Engineer: The site on flagellar FliJ protein is a helical surface where hydrophobic side chains lie among charged ones, so a binder must cover the former while accommodating the latter. We start from a 64-residue minibinder.

Target: MASQTKKLGRIADVFHDLETVERVRVSDLTQEIASLRAAQDDIFRSLESPSPVNGLFTALLSSRVGRLERRIQQLSREHEIALKRYAEAAARGRSADRLLAEAKGEEARKREQAELEALLEFQEAVGAQGRGKSPRPS

Starting binder: MNDEEEEIIIALAEIAKKFAPDLYEELKELIKEAKEKGDFSKFIRSEKLDKILDKIIKRMREKK

This is the structural model for those sequences.
Amino acid sequence: MASQTKKLGRIADVFHDLETVERVRVSDLTQEIASLRAAQDDIFRSLESPSPVNGLFTALLSSRVGRLERRIQQLSREHEIALKRYAEAAARGRSADRLLAEAKGEEARKREQAELEALLEFQEAVGAQGRGKSPRPS
Amino acid sequence: MNDEEEEIIIALAEIAKKFAPDLYEELKELIKEAKEKGDFSKFIRSEKLDKILDKIIKRMREKK
Repeated sequence: MASQTKKLGRIADVFHDLETVERVRVSDLTQEIASLRAAQDDIFRSLESPSPVNGLFTALLSSRVGRLERRIQQLSREHEIALKRYAEAAARGRSADRLLAEAKGEEARKREQAELEALLEFQEAVGAQGRGKSPRPS
Repeated sequence: MNDEEEEIIIALAEIAKKFAPDLYEELKELIKEAKEKGDFSKFIRSEKLDKILDKIIKRMREKK
């Protein structure tokens, strides 16, 4: 018999797995953004060096900084979405865990009551058997 | 049916749409029935839900 507890557990597992997927996504985006910012910083340091060479080199580096900034902004928007999805999955996992705990409590109480009733029936049967039997051959 | 149970059902629909879209319409029918009757327990005990969860879990593990 499939129990509600087993199904709720599977549902909770789905949300916890989703939380993990989103946590990995957040981590990956954080790392990529940091890498792009490091590349951007390297270019800024190159532009700060005294270099009388030419304006074309400066224009190329400035263009690359701009492209990096646009990519960083795009990834930052994706990162914000991933953070929201992560928080949602975590909250939904906690809700499923609470429903699971409630179902486990109900199952445990019902099982304990059934076991108590079975024990009392056995004790009554044993008591009745002991009162009703007295075979003494001689 | 309480707000927490409704949120769980809605969240499952969102996940099914992403990971098991071929079973999404079947899940929506189960959800509609559960909301109309206010019967979360019947939704949870459904054998159709078992199939949907199996596919969701399998596909989530395949995609990583």

Analyst: Every structure and binding effect here is a model's prediction, with no experiment behind it.

Engineer: Is binding impaired by p.Glu4Asn, p.Phe40Trp and p.Leu53Ala together?

Analyst: Yes, severely, the model predicts. Originally, binder Glu4 pairs with target Arg98, Phe40 rests on target Leu8 and Leu99, and Leu53 on target Arg10 and Ile11. The variant has no reliable placement, and no one substitution can be blamed.

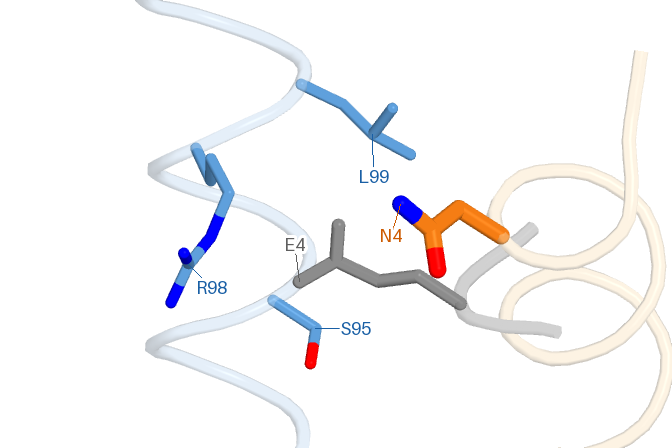
The p.Glu4Asn substitution beside target Ser95, Arg98 and Leu99, with the old side chain gray, the new orange and target residues blue. In every panel, a dashed line is a polar contact in that particular model; the text counts only contacts that most of the models share.

Engineer: What verdict would you give p.Ala11Ile?

Analyst: Unfavourable; predicted binding goes down. Ala11, in the binder's first helix, sits against target Phe15 and Arg92. With isoleucine the binding arrangement becomes uncertain, perhaps because a branched side chain needs too much room.

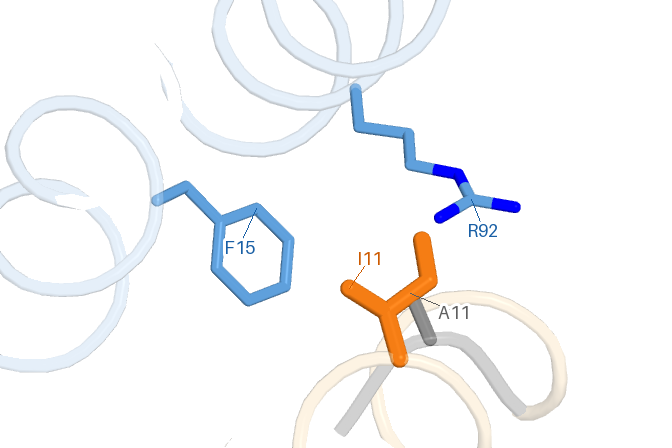
The p.Ala11Ile substitution beside target Phe15 and Arg92.

Engineer: Is binding lower or higher after p.Leu12Tyr, p.Glu14Asn and p.Leu49Phe?

Analyst: Much lower, as modelled. Binder Leu12 contacts target Ile11 and Phe15, Glu14 pairs with target Arg92, and Leu49 grazes target Ile11. Added bulk or lost charge could be responsible, but no dependable complex emerges to tell us.

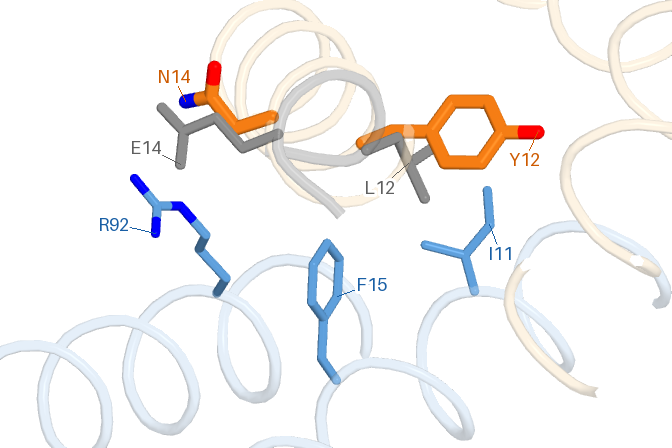
The p.Leu12Tyr and p.Glu14Asn substitutions beside target Ile11, Phe15 and Arg92.

Engineer: How should p.Met60Ile rank against the starting binder?

Analyst: Far above it in predicted binding, so this becomes the working design. Both side chains, in the binder's fourth helix, touch target Asp17 and Leu18. Binder Leu49 and Leu53 gain contact with target Lys7, and Lys64 with target Asp17, while Leu12 leaves target Phe15. The less flexible isoleucine may seat the helix better.

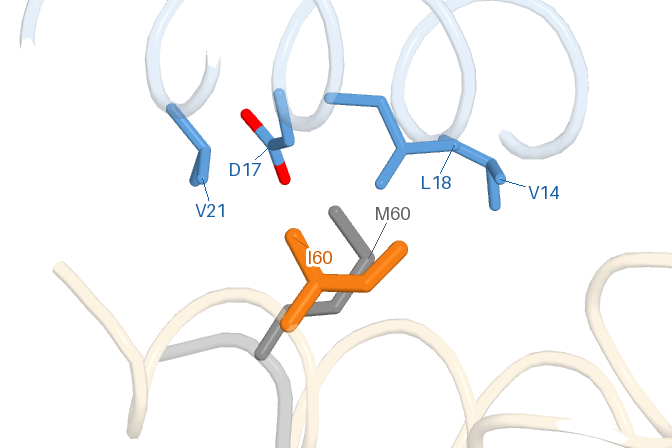
The p.Met60Ile substitution beside target Val14, Asp17, Leu18 and Val21.

Engineer: Is it correct that p.Ile8Tyr with p.Ile44Tyr outperforms the working design?

Analyst: No, it is predicted to underperform badly. Binder Ile8 nestles among target Phe15, Ser95, Ala96 and Leu99; tyrosine gains backbone hydrogen bonds but loses Ser95 and Leu99. Binder Tyr44 keeps isoleucine's partners, while Phe40 loses target Leu8. The rings may together disturb the fit.

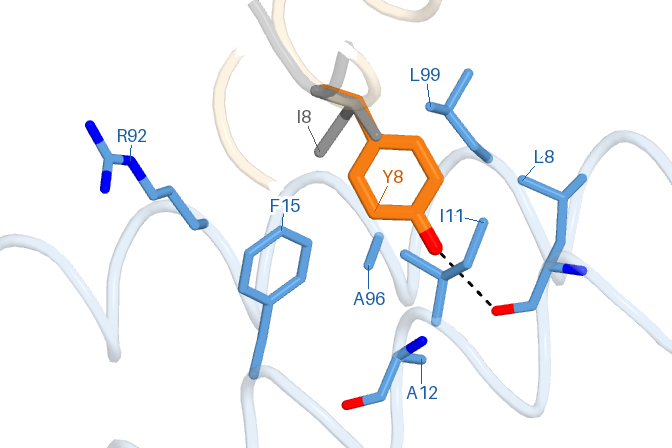
The p.Ile8Tyr substitution beside target Leu8, Ile11, Ala12, Phe15, Arg92, Ala96 and Leu99.

Engineer: Which direction does affinity move with p.Phe40Leu?

Analyst: Downward, by prediction. Phe40, in the binder's third helix, spans target Leu8 and Leu99, whereas leucine holds neither steadily, probably for lack of reach. Binder Ser41 also loses its hydrogen bond to target Gln4.

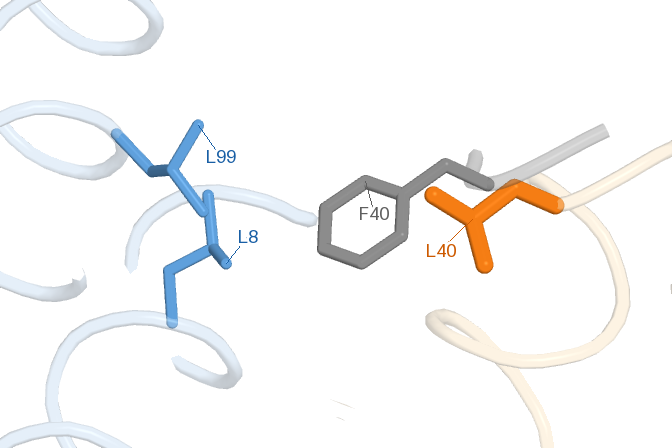
The p.Phe40Leu substitution beside target Leu8 and Leu99.

Engineer: Do p.Ile44Leu and p.Ile57Leu impair binding?

Analyst: Not at all; predicted binding is enhanced, and both join the working design. Binder Leu44 retains target Gln4, Lys7 and Leu8, while Leu57 adds target Asp13 to the existing Val14 contact. Leucine's shape or helix preference may help, though the two contributions cannot be separated.

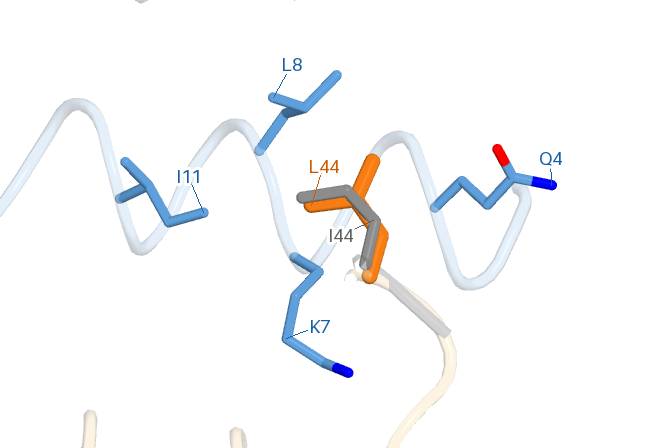
The p.Ile44Leu substitution beside target Gln4, Lys7, Leu8 and Ile11.

Engineer: What is your verdict on p.Glu5Met with p.Ile60Gln?

Analyst: Unfavourable; computed binding falls. Binder Met5 keeps target Leu99 and adds Leu8, but Phe40 loses both. Binder Gln60 trades packing on target Asp17 and Leu18 for a hydrogen bond to the target's Val14 backbone. Either loss of packing could matter.

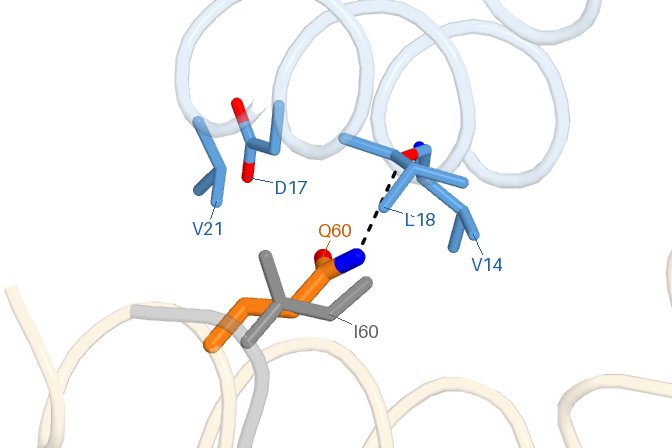
The p.Ile60Gln substitution beside target Val14, Asp17, Leu18 and Val21.

Engineer: Is binding lower or higher after p.Glu14Lys?

Analyst: Neither; the prediction is essentially the same, so the working design stands. Binder position 14 switches its salt bridge from target Arg92 to Glu88, and binder Glu7 takes over Arg92, which may compensate.

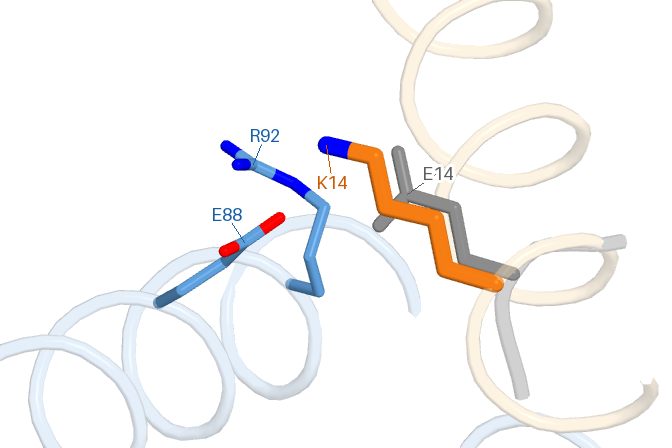
The p.Glu14Lys substitution beside target Glu88 and Arg92.

Engineer: Where does p.Glu14Lys rank when combined with p.Lys18Arg and p.Lys64Met?

Analyst: Above the working design in predicted binding, and all three are carried forward. Binder Lys14 again pairs with target Glu88. Binder Arg18, still near the like-charged target Arg85, now packs against it and bridges to target Glu22. Terminal Met64 gives up lysine's salt bridge to target Asp17 and its Val21 contact, resting on Asp17 and Thr20. Since Lys14 alone is neutral, the gain probably involves one or both companions.

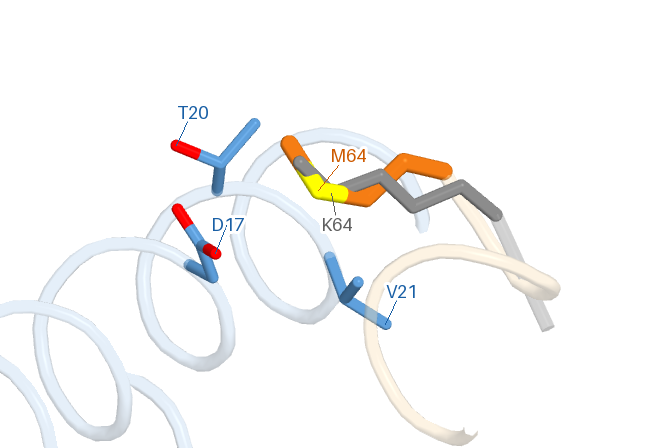
The p.Lys64Met substitution beside target Asp17, Thr20 and Val21.

Engineer: Would it be correct to say p.Asp3Glu outperforms the working design?

Analyst: No, predicted performance is on par, and we keep Asp3. Neither acid, near the binder's amino terminus, makes lasting contact with the target.

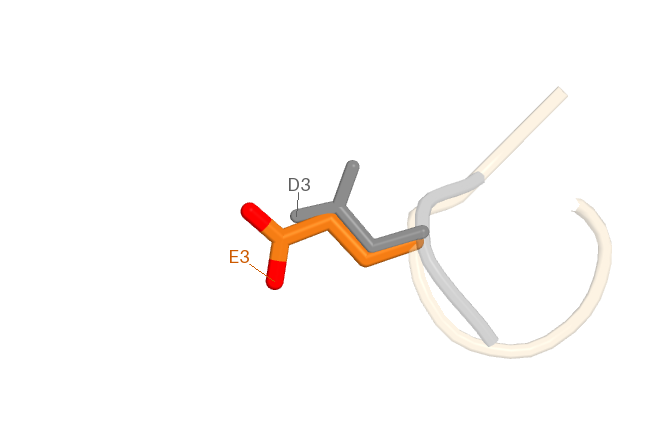
The p.Asp3Glu substitution, with no target residue close enough to draw.

Engineer: Which way does affinity move with p.Ile15Leu?

Analyst: Nowhere; computed affinity stays put, and Ile15 remains. Leucine keeps target Phe15 and Leu18 but drops Val14, and binder Ile8 loses target Phe15. This hydrophobic patch seems to accept either isomer.

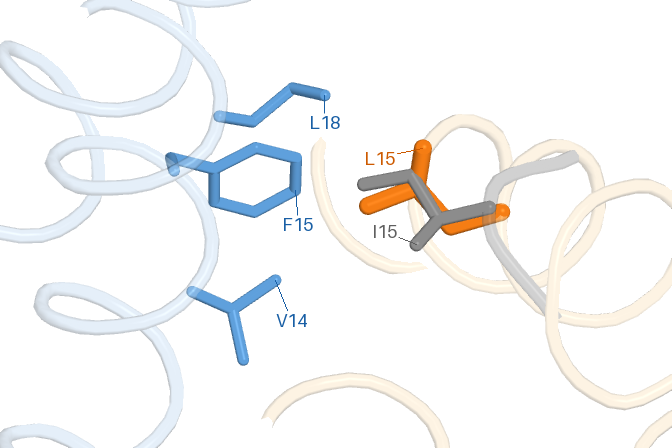
The p.Ile15Leu substitution beside target Val14, Phe15 and Leu18.

Engineer: Is binding impaired by p.Ile8Val with p.Leu53Pro?

Analyst: Yes, in the prediction. Binder Val8 keeps isoleucine's partners, while Pro53 retains target Arg10 and Ile11 but loses Lys7. Proline may distort the fourth helix, although this round cannot rule out a cost from the smaller valine.

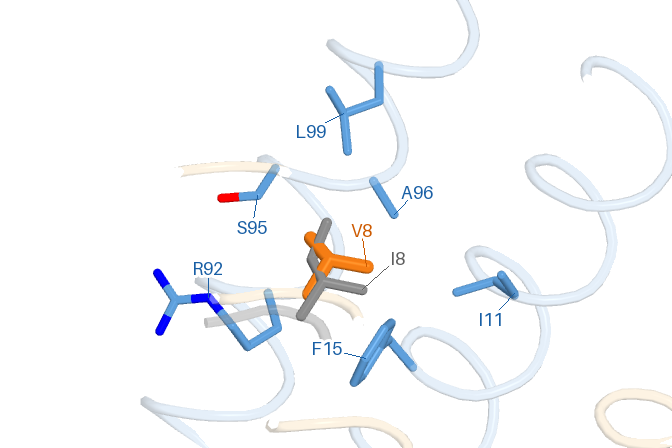
The p.Ile8Val substitution beside target Ile11, Phe15, Arg92, Ser95, Ala96 and Leu99.

Engineer: What verdict does p.Asn2Ser get?

Analyst: Neutral; modelled binding is flat, so Asn2 stays. Neither polar side chain engages the target steadily from the binder's opening loop.

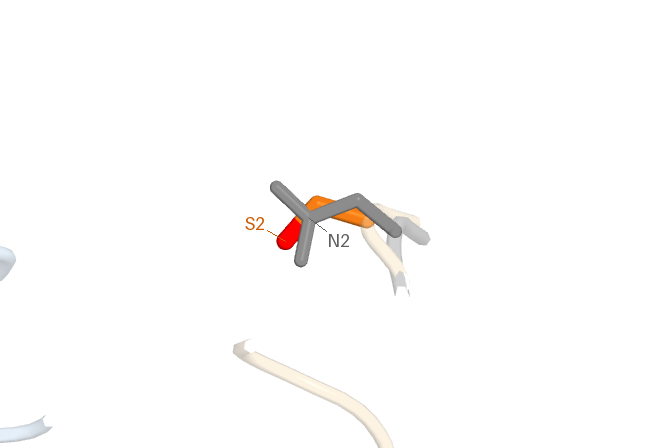
The p.Asn2Ser substitution, with no target residue near enough to show.

Engineer: Is binding lower or higher after p.Asp22Glu, p.Ile31Val and p.Ile56Leu?

Analyst: About the same, as computed, and none is adopted. Positions 22 and 31, in the binder's second helix, have no stable target contact before or after. Binder Leu56 only brushes target Val14, where isoleucine packs, while Met64 picks up target Val21.

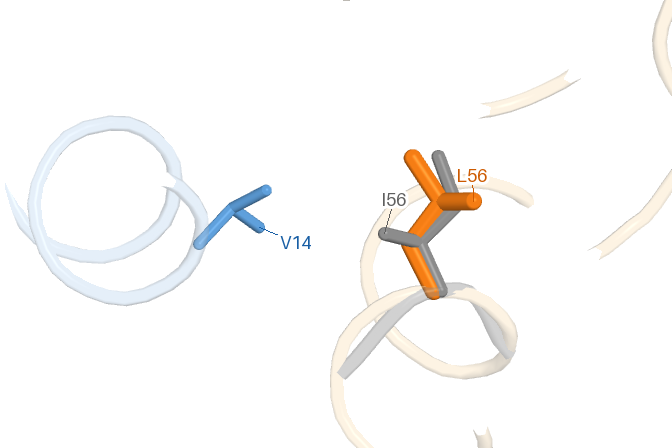
The p.Ile56Leu substitution beside target Val14.

Engineer: How does p.Ile56Leu alone rank against the working design?

Analyst: Level with it in predicted binding, so Ile56 stays. Contact with target Val14 again thins and binder Met64 again reaches target Val21, possibly offsetting it.

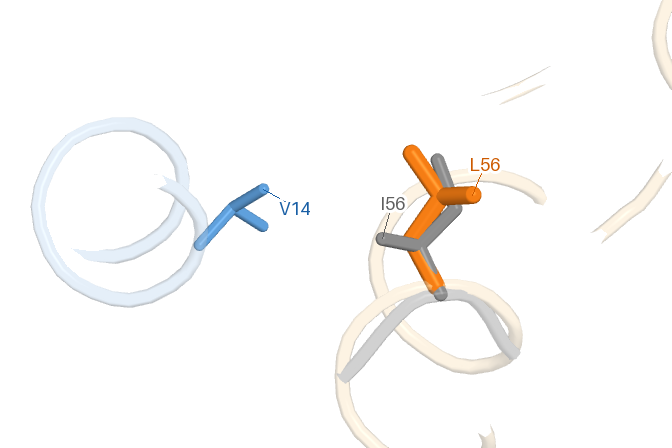
The lone p.Ile56Leu substitution next to target Val14.

Engineer: Which design is best overall?

Analyst: The one carrying p.Glu14Lys, p.Lys18Arg, p.Ile44Leu, p.Ile57Leu, p.Met60Ile and p.Lys64Met. It is predicted to bind far better than the start, with a confidently modelled interface.

Final binder: MNDEEEEIIIALAKIAKRFAPDLYEELKELIKEAKEKGDFSKFLRSEKLDKILDKILKRIREKM

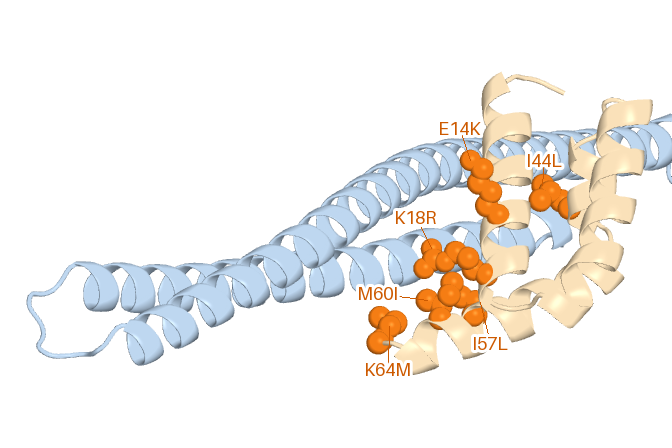
The final complex, with the target pale blue, the binder pale orange and side chains that differ from the start as orange spheres.

Engineer: What does this target want from a binder?

Analyst: The predictions favor close hydrophobic packing with charged partners around it. Single substitutions support a small Ala11 against target Phe15, aromatic Phe40 across target Leu8 and Leu99, and Ile60 against target Asp17 and Leu18. Aliphatic side chains at binder positions 8, 12, 15, 44, 53, 56 and 57 complete the packing. Leucine and isoleucine do about equally well at 15 and 56, while leucines at 44 and 57 are favored as a pair.

At the edges, the favored design sets binder Glu4 and Glu7 against target Arg98 and Arg92, and Asp50 and Asp54 against target Arg10. Binder Lys14 and Arg18 meet target Glu88 and Glu22, and are supported as a set with Met64.

The predictions argue against isoleucine at binder position 11 and leucine at 40. Less certainly, because these come only in combinations, they discourage larger aromatics in the packed interface, glutamine at 60, and alanine or proline at 53.